Side-chain replacements in a minibinder against a putative ComF operon protein

The surface covered by the binder is a mostly helical face of the putative ComF operon protein from Carboxydothermus, where aliphatic side chains lie among threonines and charged residues. The binder is a helical protein of 91 residues. All structures and changes in binding described here come from computation, not experiment.

Target sequence: MPVLRNYTEEVVDEILQEILPTQDVCKCERCLLDIKAIALNQLPPKYVVTDKGEVITRLNFTKIADRTEVLTAVLRAIDKVKKNPSH

Starting binder sequence: SIRKILIRIFNEFLKEHGSKLSDEGKFLAKIVYRIAEKGKNSFKMDQLILQLILKIAKLVSPELAKELMKKIKEALSKEYSKEVVEALFNQ

The two are predicted to dock like this:
């Protein structure tokens, strides 16, 4: 069954999982959603249709946001929420 | 370890070029050290550290980023296989 996915959102989630434990920022649900929203608003979306559970790789796209640019956007978002928590 | 080599070379880069960093470069440099200290010991974390280090160098100049990349590749090649070095830069 096909599903619509935003690959940029999935990369943001992956990077957050990796780096969030190293960051001194509130990790409540509201703050995490705010971090994600701030990061996503600085990045182009990449909508794709796949079968459910299909693995997306960087080679599956003609154009995606550079992983370094996603990392930078996430770090800026964490810094903003660290200074002004949403809770 | 890969992380030790990355941080040693980044320290040398900052000693020579640290005065040229923008506010963004300084912010990212602090994050490099935090991630290196507190990040889990994994290849993916080492890839993230490399990506940040090269981004910081590129913010100073593309030429310095290319020089830094060469230094890192040379240092890593002395201790790690070609496949490991290529994998580190590929993602």
């Amino acid at each position: 069954m096909p599903v619509l996915r935003n690959y940029t959102e999935e990369v943001v989630d992956e990077i957050l999982q990796e780096i969030l434990p190293t960051q001194d920022v509130c990790k409540c649900e509201r703050c995490l959603l705010d971090i994600k929203a701030i990061a996503l608003n600085q990045l182009p979306p990449k909508y794709v249709v796949t079968d459910k559970g299909e693995v997306i790789t960087r080679l599956n796209f003609t154009k995606i946001a550079d992983r370094t640019e996603v990392l930078t956007a996430v770090l800026r978002a964490i810094d903003k929420v660290k200074k002004n928590p949403s809770h | 370890s890969i992380r030790k080599i990355l941080i040693r070379i980044f320290n040398e880069f900052l000693k020579e070029h640290g005065s040229k960093l923008s506010d963004e470069g300084k912010f990212l440099a602090k994050i490099v050290y935090r991630i290196a200290e507190k990040g889990k010991n994994s290849f993916k974390m080492d890839q993230l550290i490399l990506q940040l280090i090269l981004k910081i160098a590129k913010l100073v100049s593309p030429e310095l980023a290319k020089e830094l990349m060469k230094k890192i590749k040379e240092a890593l090649s002395k201790e790690y296989s070609k496949e490991v070095v290529e994998a580190l830069f590929n993602q």

Each variant carries replacements in the binder and is compared with the reference, the best design up to that point, from which it is made.

After Gln51His, the binder is predicted to bind more loosely. Gln51, in helix 3, only grazes target Arg67, Thr68 and Leu71, whereas histidine rests against target Ile64 and Arg67. The closer contact brings no benefit, perhaps because a rigid ring fits poorly here.

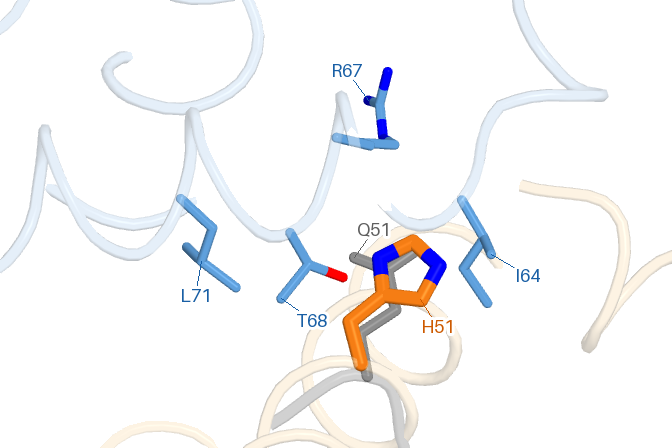
Gln51His near target Ile64, Arg67, Thr68 and Leu71, with the old side chain in gray, the new one in orange and target residues in blue. Only one of the repeated predictions is pictured each time, with dashes for its possible hydrogen bonds; only those that persist from model to model count as bonds in the text.

The predicted effect of Phe27Leu on binding is strongly unfavorable. Phe27, in helix 2, lies against target Leu75 and Asp79, and with leucine the binder cannot be placed reliably. Leucine is also hydrophobic, so the breadth of the aromatic ring may be what matters.

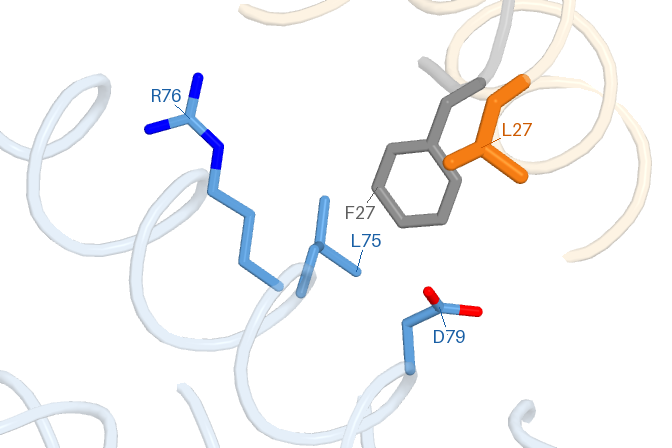
Phe27Leu beside target Leu75, Arg76 and Asp79.

Carrying Lys40Ile/Leu48Phe, the binder is predicted to interact far more weakly than the reference does. Lys40, in a loop, forms a salt bridge with target Glu18, and Leu48, in helix 3, contacts target Leu71. Isoleucine cannot keep that bridge, but the variant has no dependable binding geometry, and neither replacement can be blamed alone.

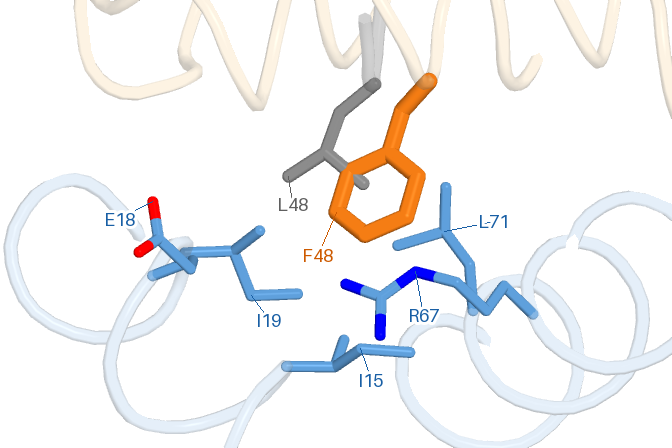
Leu48Phe among target Ile15, Glu18, Ile19, Arg67 and Leu71.

The Gln51Ser variant's predicted affinity rises above that of the reference. Serine retains only a light touch on target Thr68, while binder Leu28 gains contact with target Thr72. A small polar side chain may let the helices settle more favorably. This variant becomes the reference.

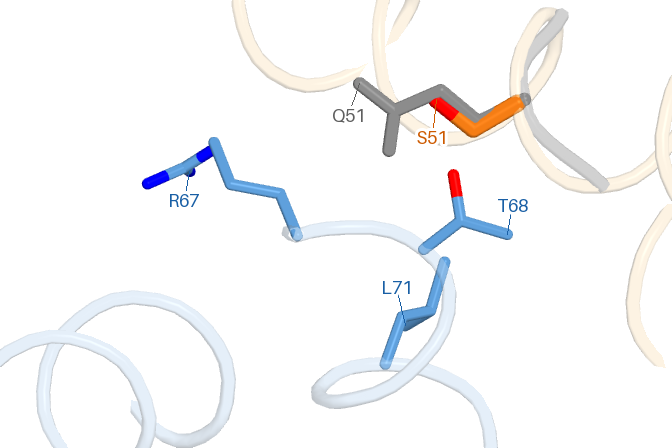
Gln51Ser near target Arg67, Thr68 and Leu71.

The Lys38Leu replacement is expected to compromise affinity. Both side chains at this helix 2 position lie against target Thr22. Elsewhere, binder Asn90 gains a backbone hydrogen bond to target Arg58, but binder Lys55 loses its salt bridge with target Glu69, which may outweigh the gain.

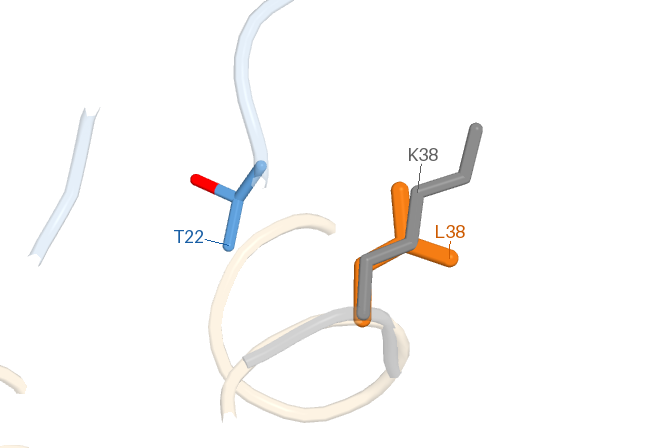
Lys38Leu beside target Thr22.

With Ile35Val, the binder is predicted to be a much looser partner. Ile35, in helix 2, brushes target Ile19, Thr22 and Gln23. Valine sits against Ile19, but binder Leu28, Lys40 and Leu52 lose their respective contacts with target Thr72, Glu18 and Leu75. Bringing the shorter side chain into contact may disturb the fit elsewhere.

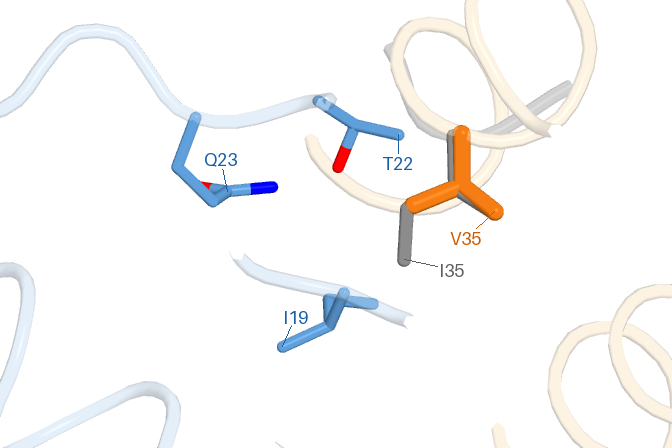
Ile35Val near target Ile19, Thr22 and Gln23.

After Gly39Ser, modelled binding is far looser. Either loop residue only skims target Thr22. However, the salt bridge to target Glu18 passes from binder Lys40 to Lys44, and binder Arg34 nears the like charge of target Lys82, although binder Phe27 gains contact with target Arg76. The loop may need the backbone freedom of glycine.

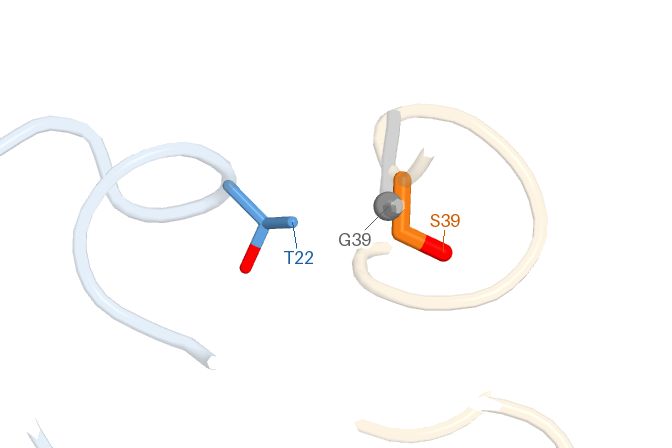
Gly39Ser beside target Thr22.

The computed effect of Ile35Ala/Ser42Gln is strongly unfavorable. Alanine merely grazes target Leu71, and loop residue 42 loses its faint contact with target Glu18. The binder shifts: its Arg34 engages target Gln23 and Asp79, its Phe27 leaves target Leu75 and Asp79 for Arg76, and its Glu24 loses a salt bridge to that arginine. Lost bulk at position 35 would agree with the valine result, but Ser42Gln may contribute.

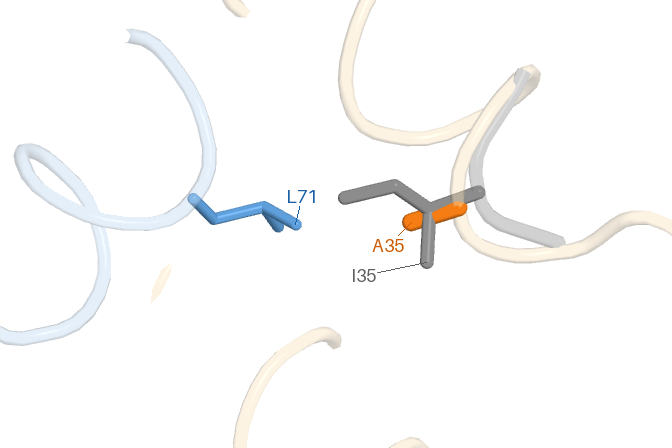
Ile35Ala near target Leu71, with the old binder superimposed on the new pose.

Carrying Ser51Ala, the binder forms a weaker predicted interaction than the reference. Both residues lightly touch target Thr68, but alanine gives up the contact between binder Leu28 and target Thr72. Small size alone thus seems insufficient, suggesting a role for the serine hydroxyl.

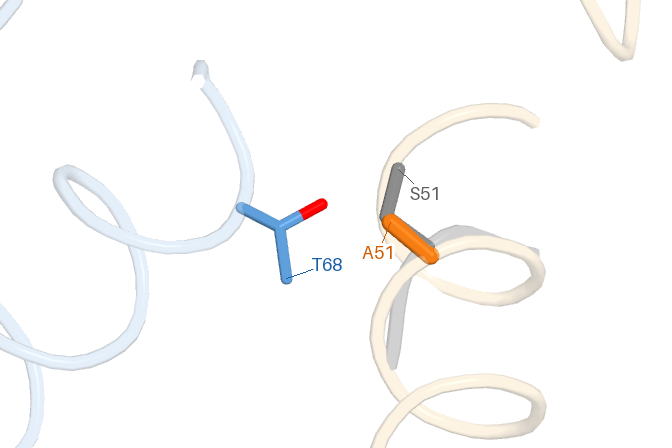
Ser51Ala beside target Thr68.

The Leu28Asn variant's computed affinity sinks far below that of the reference. Leucine in helix 2 rests on target Thr72, which asparagine hardly reaches. The binder shifts, again moving its Phe27 off target Leu75 and Asp79 and separating its Glu24 from target Arg76. A short polar side chain apparently cannot hold this end of the helix in place.

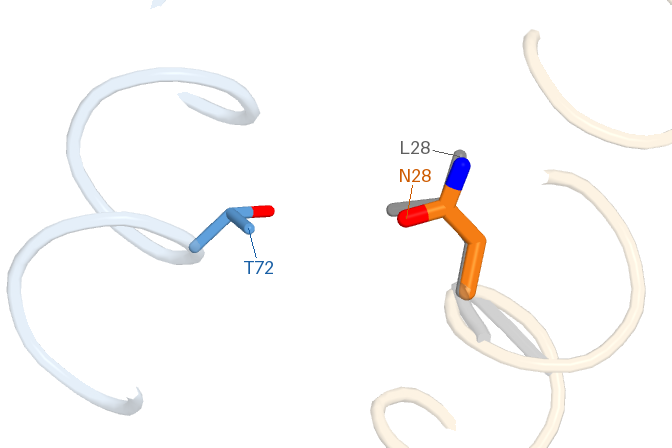
Leu28Asn near target Thr72, with the old binder superimposed on the new pose.

The Leu28Tyr/Leu48Phe pair is predicted to boost affinity. Tyrosine keeps the contact with target Thr72 and hydrogen-bonds to target Arg76, which loses its bridge to binder Glu24. Phenylalanine extends the leucine's contact with target Leu71 to Ile15, Glu18 and Ile19, covering a largely hydrophobic patch. Binder Ile35 and Leu50 also meet target Ile19 and Ile64, respectively. Neither replacement can be credited alone, though Phe48 is evidently acceptable in this setting. Both are carried forward.

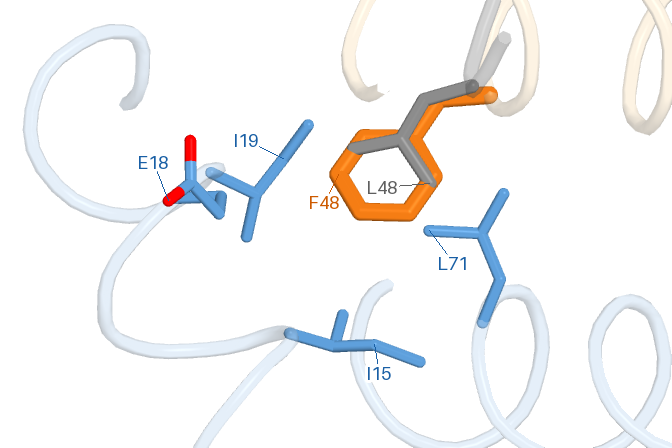
Leu48Phe among target Ile15, Glu18, Ile19 and Leu71.

With Leu52Trp, the target is expected to find the binder a far looser partner. Leu52, in helix 3, nestles against target Leu71 and Leu75, and no reliable complex emerges with tryptophan. The indole is probably too large for this space.

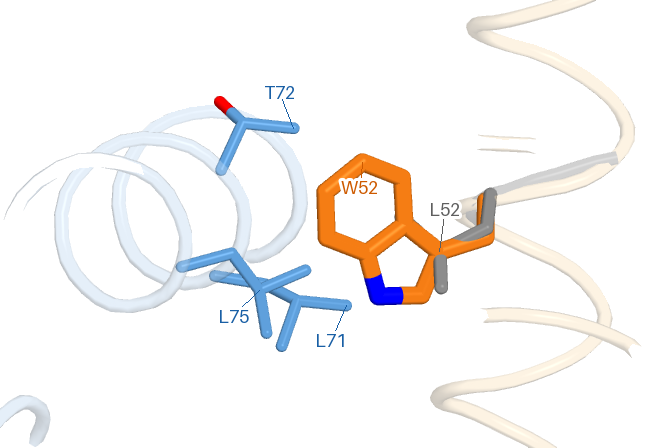
Leu52Trp near target Leu71, Thr72 and Leu75, with the variant superimposed on the earlier design's pose.

After Phe89Ile, predicted binding is about as before. Both side chains in helix 5 scarcely reach target Ile64, suggesting a peripheral position. Binder Ile35 gains contact with target Thr22, but the reference keeps Phe89.

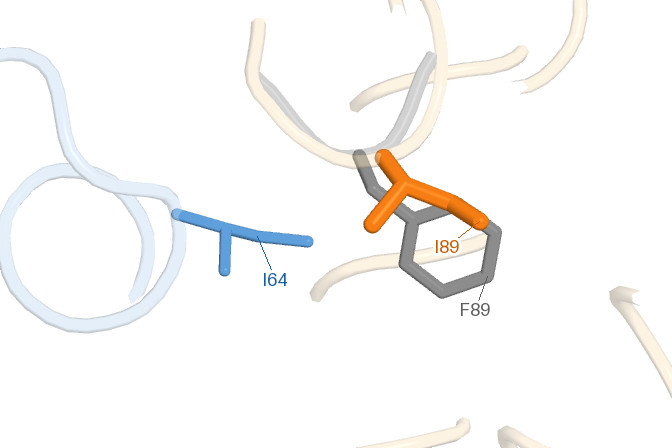
Phe89Ile beside target Ile64.

The modelled effect of Phe27Val/Arg34Lys is strongly unfavorable. The pair removes both the ring covering target Leu75 and Asp79 and the helix 2 arginine that hydrogen-bonds to the backbone of target Thr22, and the binder's placement becomes uncertain. This resembles Phe27Leu, although the share due to Arg34Lys is unknown.

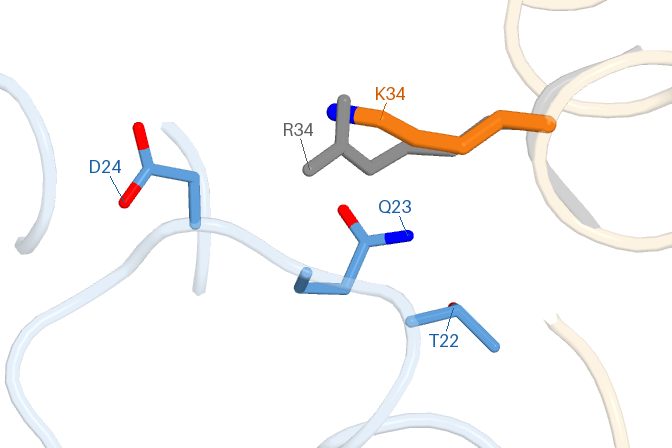
Arg34Lys near target Thr22, Gln23 and Asp24.

Carrying Lys40Arg, the binder forms a predicted interaction roughly matching that of the reference. Arginine preserves the salt bridge with target Glu18, so either positive side chain appears to serve. Binder Ile35 gains contact with target Thr22 while binder Leu50 leaves target Ile64. Lysine is retained.

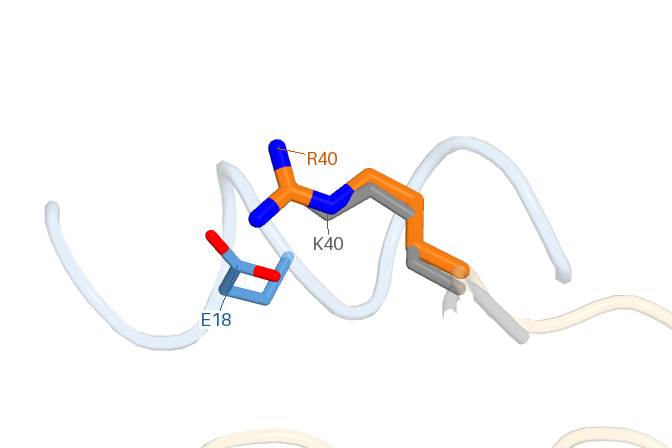
Lys40Arg beside target Glu18.

The Ile31Gln variant's expected affinity rises above that of the reference. Glutamine in helix 2 preserves the isoleucine's contact with target Leu75 and adds a hydrogen bond to target Gln23, plausibly suiting a border between nonpolar and polar surface. The gain comes even though binder Leu50 leaves target Ile64 and binder Lys44 nears the positive target Arg58. This variant becomes the reference.

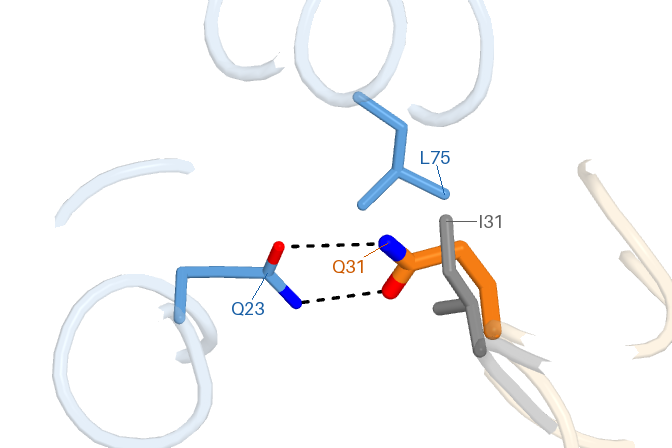
Ile31Gln near target Gln23 and Leu75.

The Phe48Met replacement largely spares predicted affinity. Methionine still covers target Ile15, Glu18 and Leu71, though not Ile19, so a ring seems dispensable here. Binder Ser51 loses a hydrogen bond that it makes to target Thr68 in the reference, perhaps offset as binder Lys44 moves away from target Arg58 and Arg67. Phenylalanine is retained.

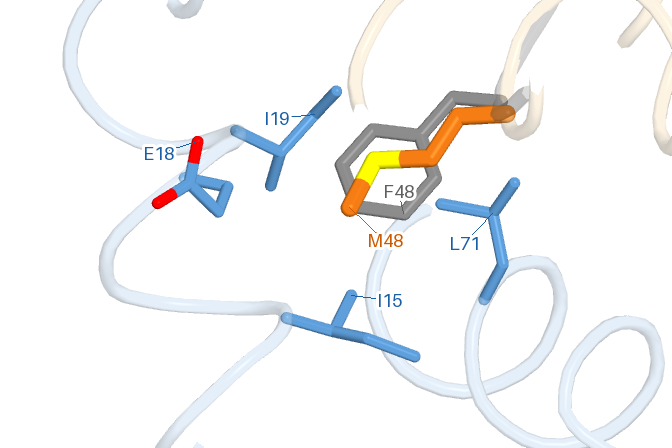
Phe48Met among target Ile15, Glu18, Ile19 and Leu71.

With Gln31Tyr, the binder is a looser partner in the prediction. Tyrosine lies against target Gln23 and Leu75 without the glutamine's hydrogen bond, and binder Arg34 loses its bond to the backbone of target Thr22. Added bulk apparently does not compensate for these polar interactions.

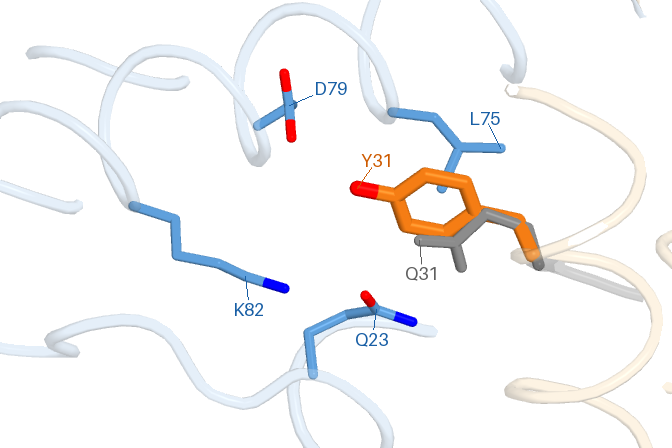
Gln31Tyr near target Gln23, Leu75, Asp79 and Lys82.

After Ile35Leu, the binder is expected to bind about as before. Isoleucine brushes target Thr22 and Gln23, whereas leucine rests on target Ile19 and Thr22. Binder Lys44 withdraws from target Arg58 and Arg67, but binder Met45 loses contact with target Glu18. Given the valine result, size may matter more here than branching. The reference is unchanged.

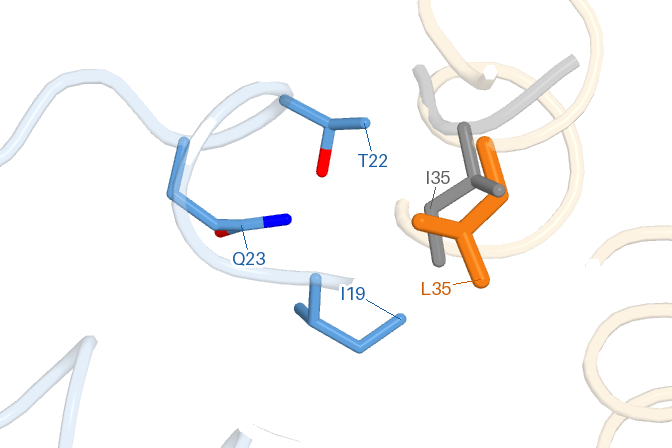
Ile35Leu near target Ile19, Thr22 and Gln23.

The best design overall carries Leu28Tyr/Ile31Gln/Leu48Phe/Gln51Ser. Its predicted binding is far better than that of the starting design, and its interface is modelled with confidence.

Final binder sequence: SIRKILIRIFNEFLKEHGSKLSDEGKFYAKQVYRIAEKGKNSFKMDQFILSLILKIAKLVSPELAKELMKKIKEALSKEYSKEVVEALFNQ

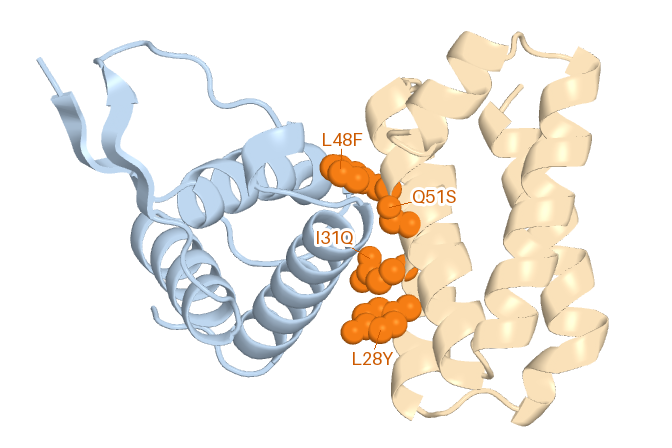
The final complex, with the target in pale blue, the binder in pale orange and side chains that differ from the start as orange spheres.

The predictions favor a binder whose helices 2 and 3 cover the hydrophobic surface formed by target Ile15, Ile19, Leu71 and Leu75. In binder helix 2, they favor phenylalanine at 27 over target Leu75, glutamine at 31 bonding to target Gln23, and an aliphatic side chain of isoleucine or leucine size at 35. Tyrosine at 28, reaching target Thr72 and Arg76, is favored together with a large hydrophobic residue at 48, either phenylalanine or methionine. Helix 3 also does best with serine at 51, next to target Thr68, and leucine at 52.

Around this core, the favored design keeps binder Arg34 and Lys38 against target Thr22, glycine at 39, and positive side chains at 40, 44 and 55 facing target Glu18, Glu14 and Glu69, respectively, although positions 44 and 55 are not varied. The predictions argue against shrinking binder positions 27 or 35, and against asparagine at 28, tyrosine at 31, leucine at 38, serine at 39, histidine or alanine at 51, and tryptophan at 52.